# Shaping a minibinder for a Vibrio acetyltransferase

The target is an acetyltransferase from Vibrio, or possibly one domain of it. Its binding site consists of a partly hydrophobic helix face and the loops beside it.

Target sequence: MTNFKHDEDQGRYQVEVAPNQWAHLDYSAQGEVLAITHTFVPDELRGQGCGKVLMETVLKDMEASGKKVKPICSYAVVYLQRQTQWQHLLAN

The starting minibinder, 68 residues long: GMSPFERFMRVLEVAKLSEEEREAARELLRRMREEGYSDREIDRVGEAVIRKVLEGYTLLEALRMLLQ

Backbone model:
């Protein structure tokens, strides 16, 4: 089970992507569309797939909340371009 | 669908880029044109950039690694 916190007022998810290692994702909301503007994974976790843990956790929660997604930051653009299972969430 | 290069160009088109990222991308594209890269070489560069970003490197870091 992946631990996460969602601060809807600030538009931020915080996800424990490894033991005591937290990543975060920022978004701006326009109604039911959440524009992903920034992602952060600690430098010591590069090359370990922790960006995938962050994105999978956040996208599952956004889907469960009935949201559509618009990738803005480069990581989100790259991730969603390659992950066809999430393409149904993309806003037009 | 998209070739590796098309995916890379789409990232440059869609993502919000810093000025440094835009400059690095322009330089990489210019170098490939000047050195006469084949379609296959262009795809390998695009794939390499995308792979580094997925590994957790920033886009700027990935671009600079390819520029050496």
């Amino acid at each position: 089970m992946t631990n996460f916190k969602h601060d809807e007022d600030q538009g931020r998810y915080q996800v424990e992507v490894a033991p005591n290692q937290w990543a975060h994702l920022d978004y701006s909301a326009q109604g039911e569309v959440l524009a992903i503007t920034h992602t952060f994974v600690p430098d010591e976790l590069r090359g370990q797939g922790c960006g995938k843990v962050l994105m999978e956790t956040v996208l599952k929660d956004m889907e469960a909340s009935g949201k559509k997604v618009k990738p803005i930051c480069s990581y989100a653009v790259v991730y969603l371009q390659r992950q066809t299972q999430w393409q149904h969430l993309l806003a037009n | 669908g998209m070739s590796p290069f098309e995916r890379f160009m789409r990232v440059l088109e869609v993502a919000k880029l810093s000025e440094e990222e835009r400059e690095a991308a322009r330089e990489l594209l210019r170098r490939m044109r000047e050195e006469g890269y084949s379609d296959r070489e262009i795809d390998r560069v695009g794939e390499a950039v995308i792979r580094k970003v997925l590994e957790g490197y920033t886009l700027l870091e990935a671009l600079r690694m390819l520029l050496q």

Binder helices 1 and 3 cover target V77 and V78, while two binder loops form backbone hydrogen bonds with target I72 and G47. All structures and binding outcomes here are computed, and none is measured. Each trial makes substitutions in the incumbent, the best binder so far, and is judged against it.

## The edges of the site

What happens with K16R, where the binder's lysine rests against target I72 and pairs with its backbone? The variant is predicted to bind more weakly. It has no reliable placement on the target, so contacts cannot explain the cost of this charge-preserving swap.

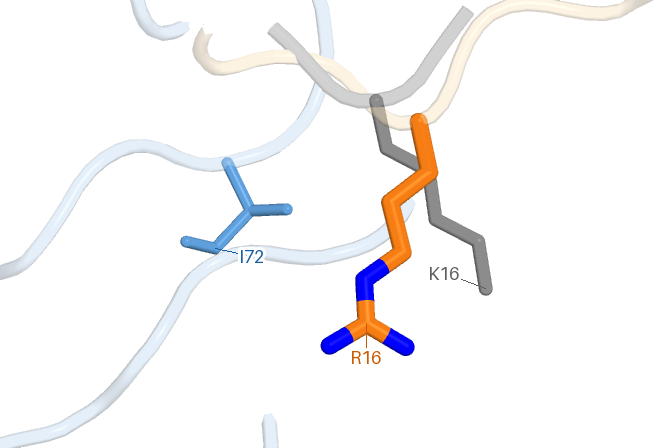
K16R beside target I72, with the old side chain gray, the new one orange and target residues blue. Only one of the repeated predictions is pictured each time, with dashes for its possible hydrogen bonds; a bond that most other predictions lack is treated as absent in the text.

How does R7N fare, replacing an arginine that touches target Q81, shares a backbone hydrogen bond with it and lies near target R82? The predicted effect is negative, and the binding geometry is uncertain. Removing one of two neighboring positive charges is apparently not enough.

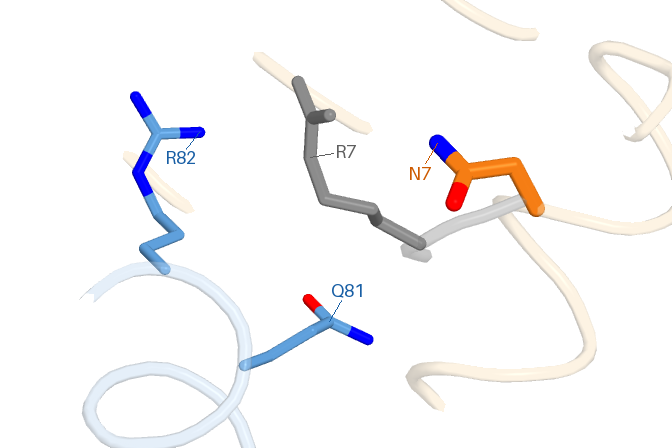
R7N overlaid on the earlier design's pose, with target Q81 and R82.

## The face of the target helix

Can histidine take over binder I50's contact with target V78 in I50H? This design is inferior by the score, with no dependable pose. A polar ring may suit the valine less well than isoleucine does.

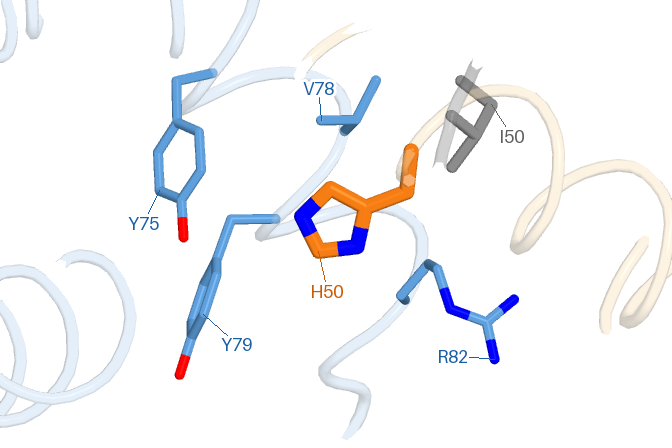
I50H with target Y75, V78, Y79 and R82.

What about V53L, enlarging a binder side chain nestled against target Y75 and V78? It is predicted to bind worse. The new contacts are unresolved, but both residues are hydrophobic, which points to size or shape as the problem.

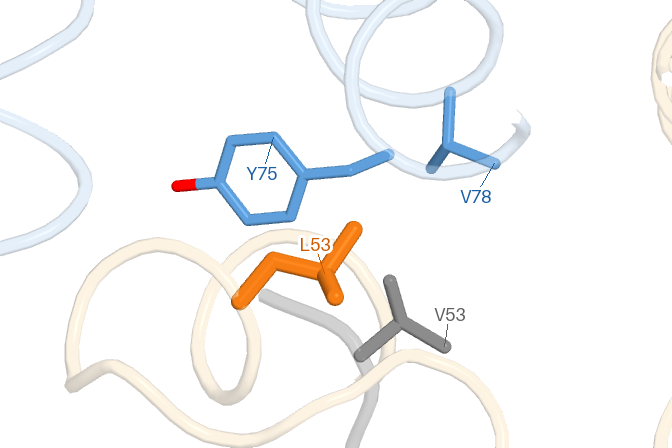
V53L with target Y75 and V78.

Binder V14 leans on target V77, so what does V14D do? The variant is less likely to bind, by the model, and finds no clear position. Aspartate would probably give up water here without gaining a charged partner.

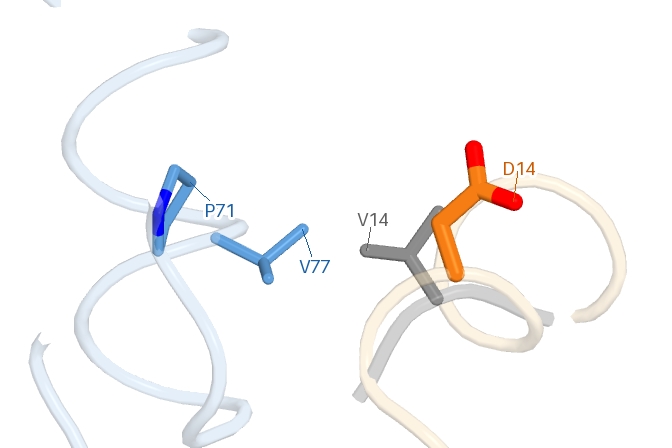
V14D with target P71 and V77.

What follows from R7S+A15E, changing the binder residues that meet target Q81 and S74, respectively? The predicted effect is negative, with no trustworthy interface. Serine may be too short or glutamate too bulky, but their effects cannot be separated.

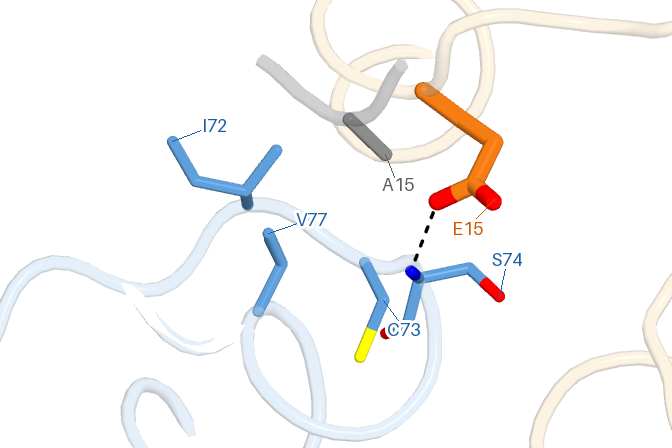
A15E with target I72, C73, S74 and V77.

## Around the rim

Is there room for G56W, where a glycine in a binder loop grazes target R46? The design is predicted to bind more weakly. Its placement is unclear, though the loop may need a backbone shape that glycine adopts most easily.

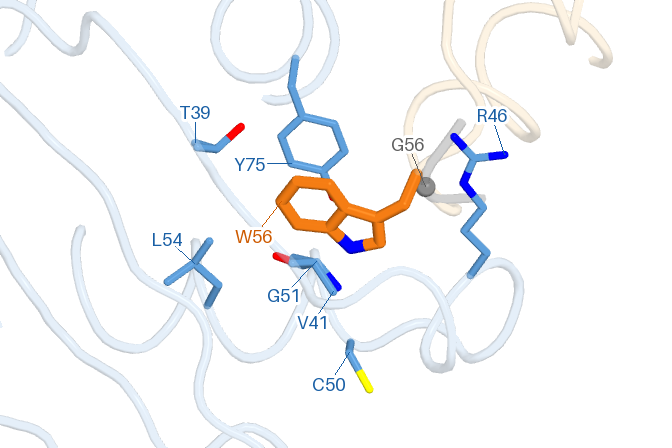
G56W with target T39, V41, R46, C50, G51, L54 and Y75.

Binder R10 only brushes target Q81, so how does R10L compare? It is inferior by the score and lacks a convincing pose. This peripheral position may prefer a polar side chain.

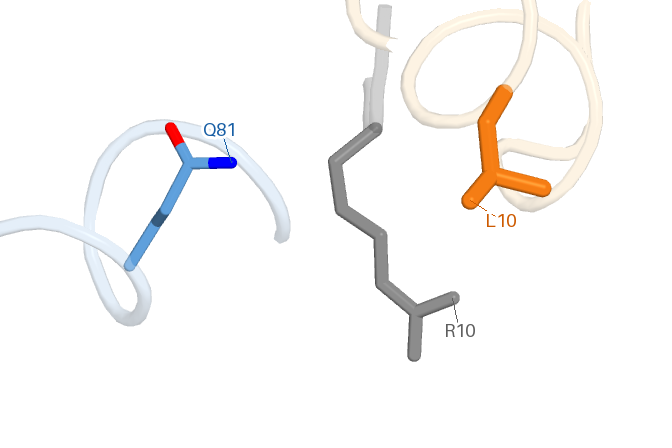
R10L overlaid on the earlier design's pose, with target Q81.

Does K52A matter, given that this helix 3 lysine has no lasting target contact? The variant is predicted to bind worse and cannot be placed reliably. Direct contacts do not explain the loss.

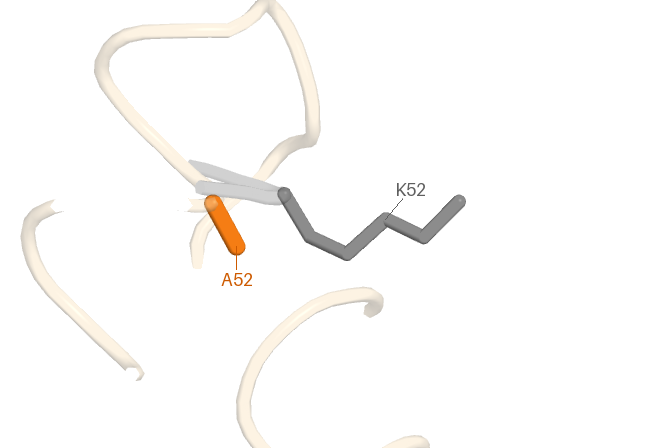
K52A, with no target residue close enough to draw.

What does R7Q+K16R do, replacing the arginine near target Q81 and R82 and the lysine against target I72? This design is predicted to bind far more tightly and becomes the incumbent, carrying both substitutions forward. Binder Q7 keeps the backbone hydrogen bond with target Q81 and gains a hydrogen bond to target R82. Binder R16 retains the interactions with target I72 and adds a hydrogen bond to the backbone of target T37.

Since K16R alone scores below the start, glutamine makes the difference when R16 is present. Whether it would help without R16 is untested. It plausibly replaces charge repulsion with a hydrogen bond that the shorter asparagine and serine cannot reach far enough to make.

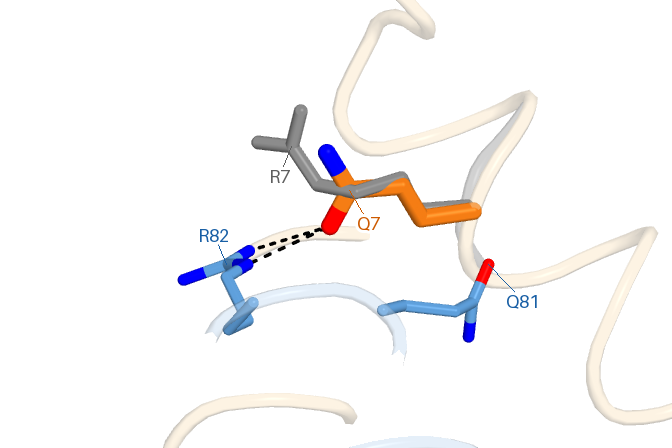
R7Q with target Q81 and R82.

## The binder loops and their neighbors

How does M2A+E55Y fare, when binder M2 skims target Q81 and binder E55 pairs backbones with target G47? The predicted effect is strongly negative, and the pose becomes uncertain. Tyrosine could in principle make the same backbone bond, so it may disturb the loop indirectly, or the lost methionine may matter.

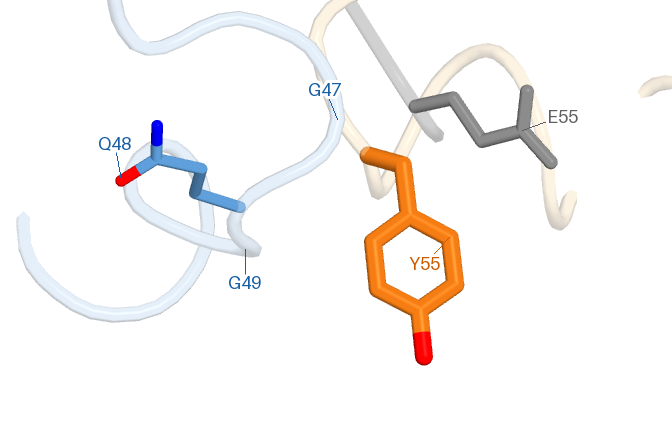
E55Y with target G47, Q48 and G49.

What about R16E+I50V, altering the arginine bonded to target T37 and I72 and an isoleucine now resting on target R82? The pair is far inferior by the score, with no settled interface. Glutamate cannot donate hydrogen bonds as arginine does, and valine has less reach than isoleucine. Either could be responsible.

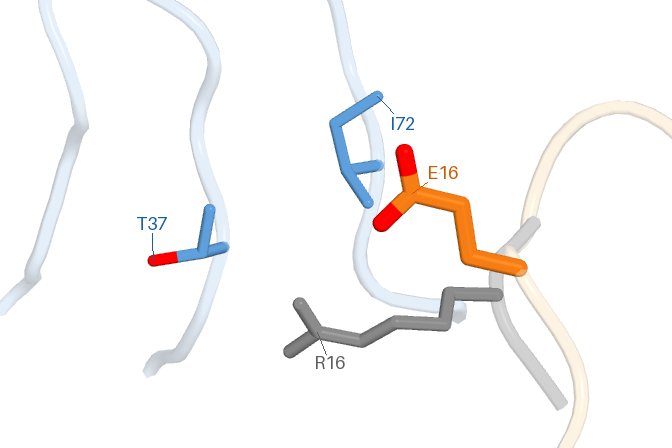
R16E overlaid on the earlier design's pose, with target T37 and I72.

Binder A15 and L59 both touch target S74, so what comes of A15D+L59P? The design is much less likely to bind, by the model, and its contacts cannot be assigned. Aspartate may put charge in a tight space, and proline may disrupt helix 4, but neither is tested alone.

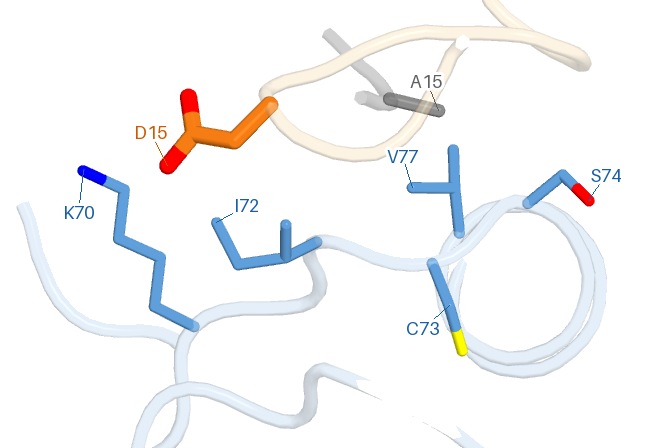
A15D overlaid on the earlier design's pose, with target K70, I72, C73, S74 and V77.

Can V14F build on the light contact that binder V14 now has with target P71 and V77? It is predicted to bind far worse, with no credible placement. Taken with V14D, this suggests that the position needs a side chain both small and nonpolar.

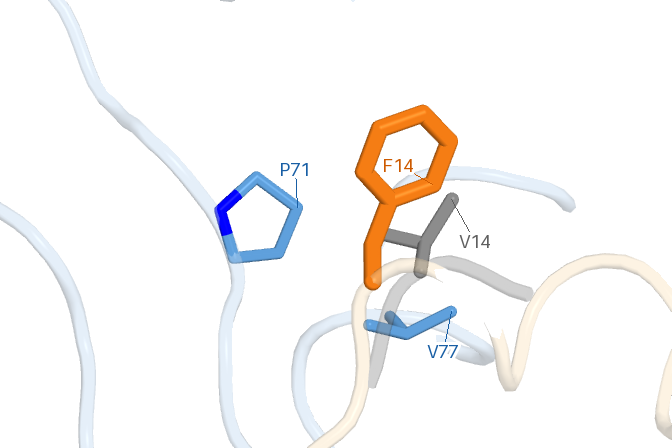
V14F with target P71 and V77.

What does G56Y do, now that binder G56 makes a backbone hydrogen bond to target R46? The variant is predicted to bind much more weakly, and its orientation is unresolved. As with tryptophan, the ring may crowd the site, or the turn may depend on glycine's flexibility.

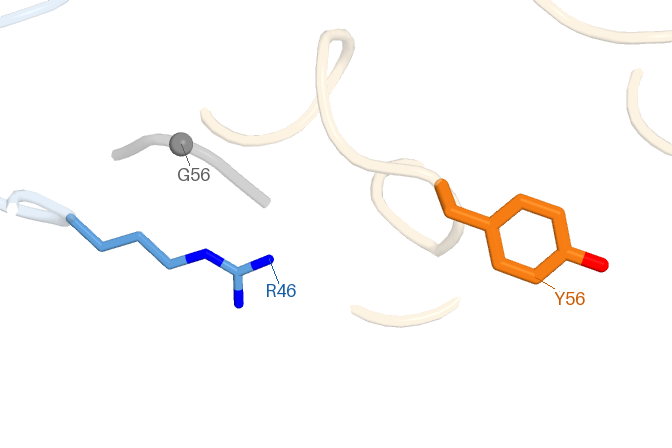
G56Y overlaid on the earlier design's pose, with target R46.

## Helix 3 beyond the contact surface

What is the effect of I42K, at a binder position with no persistent target contact? The design is superior by the score and becomes the incumbent, so K42 is kept. The lysine makes no steady contact either, leaving the gain unexplained by the interface. An effect on the binder's own fold or surface charge is possible.

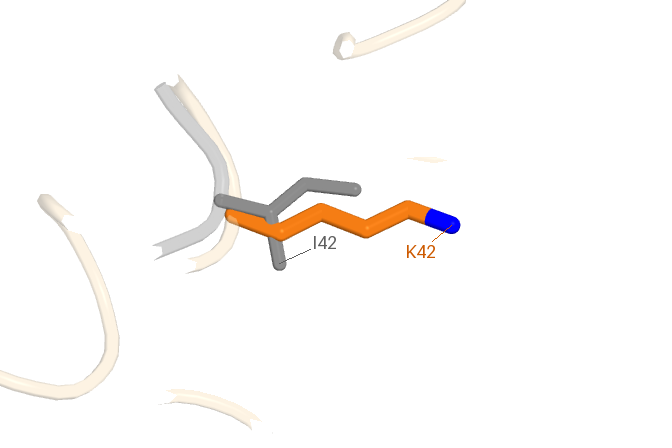
I42K, with no target residue close enough to draw.

Does D39E change anything by lengthening an acidic binder residue that also lacks a regular target partner? The predicted effect is about neutral, and the incumbent stays. Binder E39 gains no stable contact. Elsewhere, the hydrogen bond between binder G56 and target R46 disappears, suggesting that this bond is not essential.

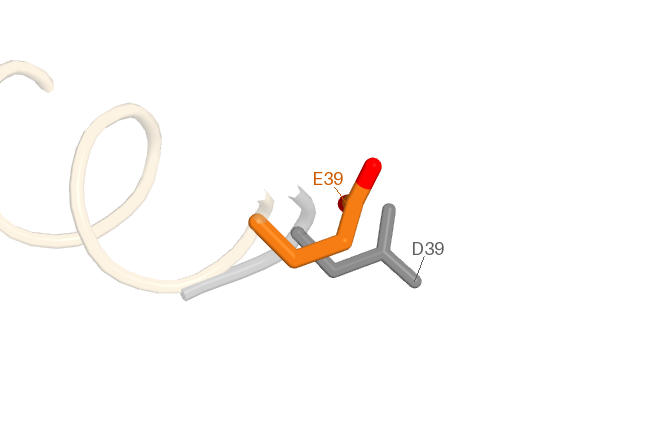
D39E, with no target residue close enough to draw.

## The whole interface

The best design overall is R7Q+K16R+I42K, which is predicted to bind far better than the start and has a confidently modelled interface.

Its sequence: GMSPFEQFMRVLEVARLSEEEREAARELLRRMREEGYSDREKDRVGEAVIRKVLEGYTLLEALRMLLQ

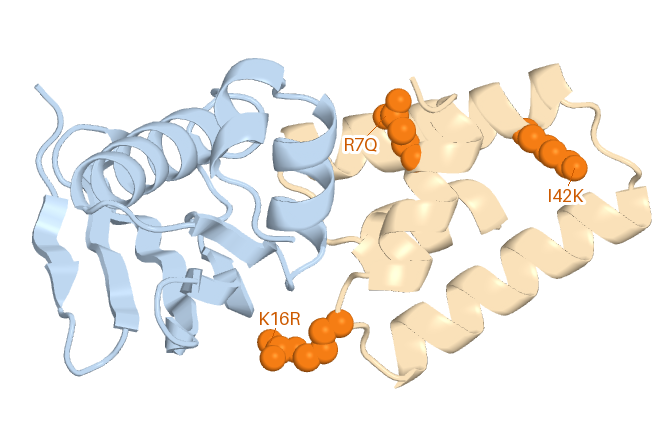
The final complex, with the target pale blue, the binder pale orange and the side chains changed by R7Q+K16R+I42K as orange spheres.

The predictions favor a nonpolar center against the target helix. Binder V11 and V14 cover target V77, binder V11, V53 and L54 surround target V78, and binder A15 and L59 flank target S74. Binder V53 and L54 also reach target Y75 and Y79, respectively, while binder I50 rests on target R82.

Around that center, they favor polar side chains with enough reach: glutamine at binder position 7 for target Q81 and R82, together with arginine at 16 for the backbone of target T37. Binder E47 and E61 form salt bridges with target R82 and R46, though no trial tests them. Backbone bonds from binder R16 and E55 to target I72 and G47 hold the loops in the model. Glycine is preferred at binder position 56, arginine at 10, and lysine at 42 and 52, away from direct contact.

The predictions argue against charge or an aromatic ring at binder position 14, histidine at 50, leucine at 53, aromatics at 56 and short polar residues at 7. Acidic residues at 15 or 16, tyrosine at 55 and proline at 59 also look risky, although each is tried only alongside another substitution.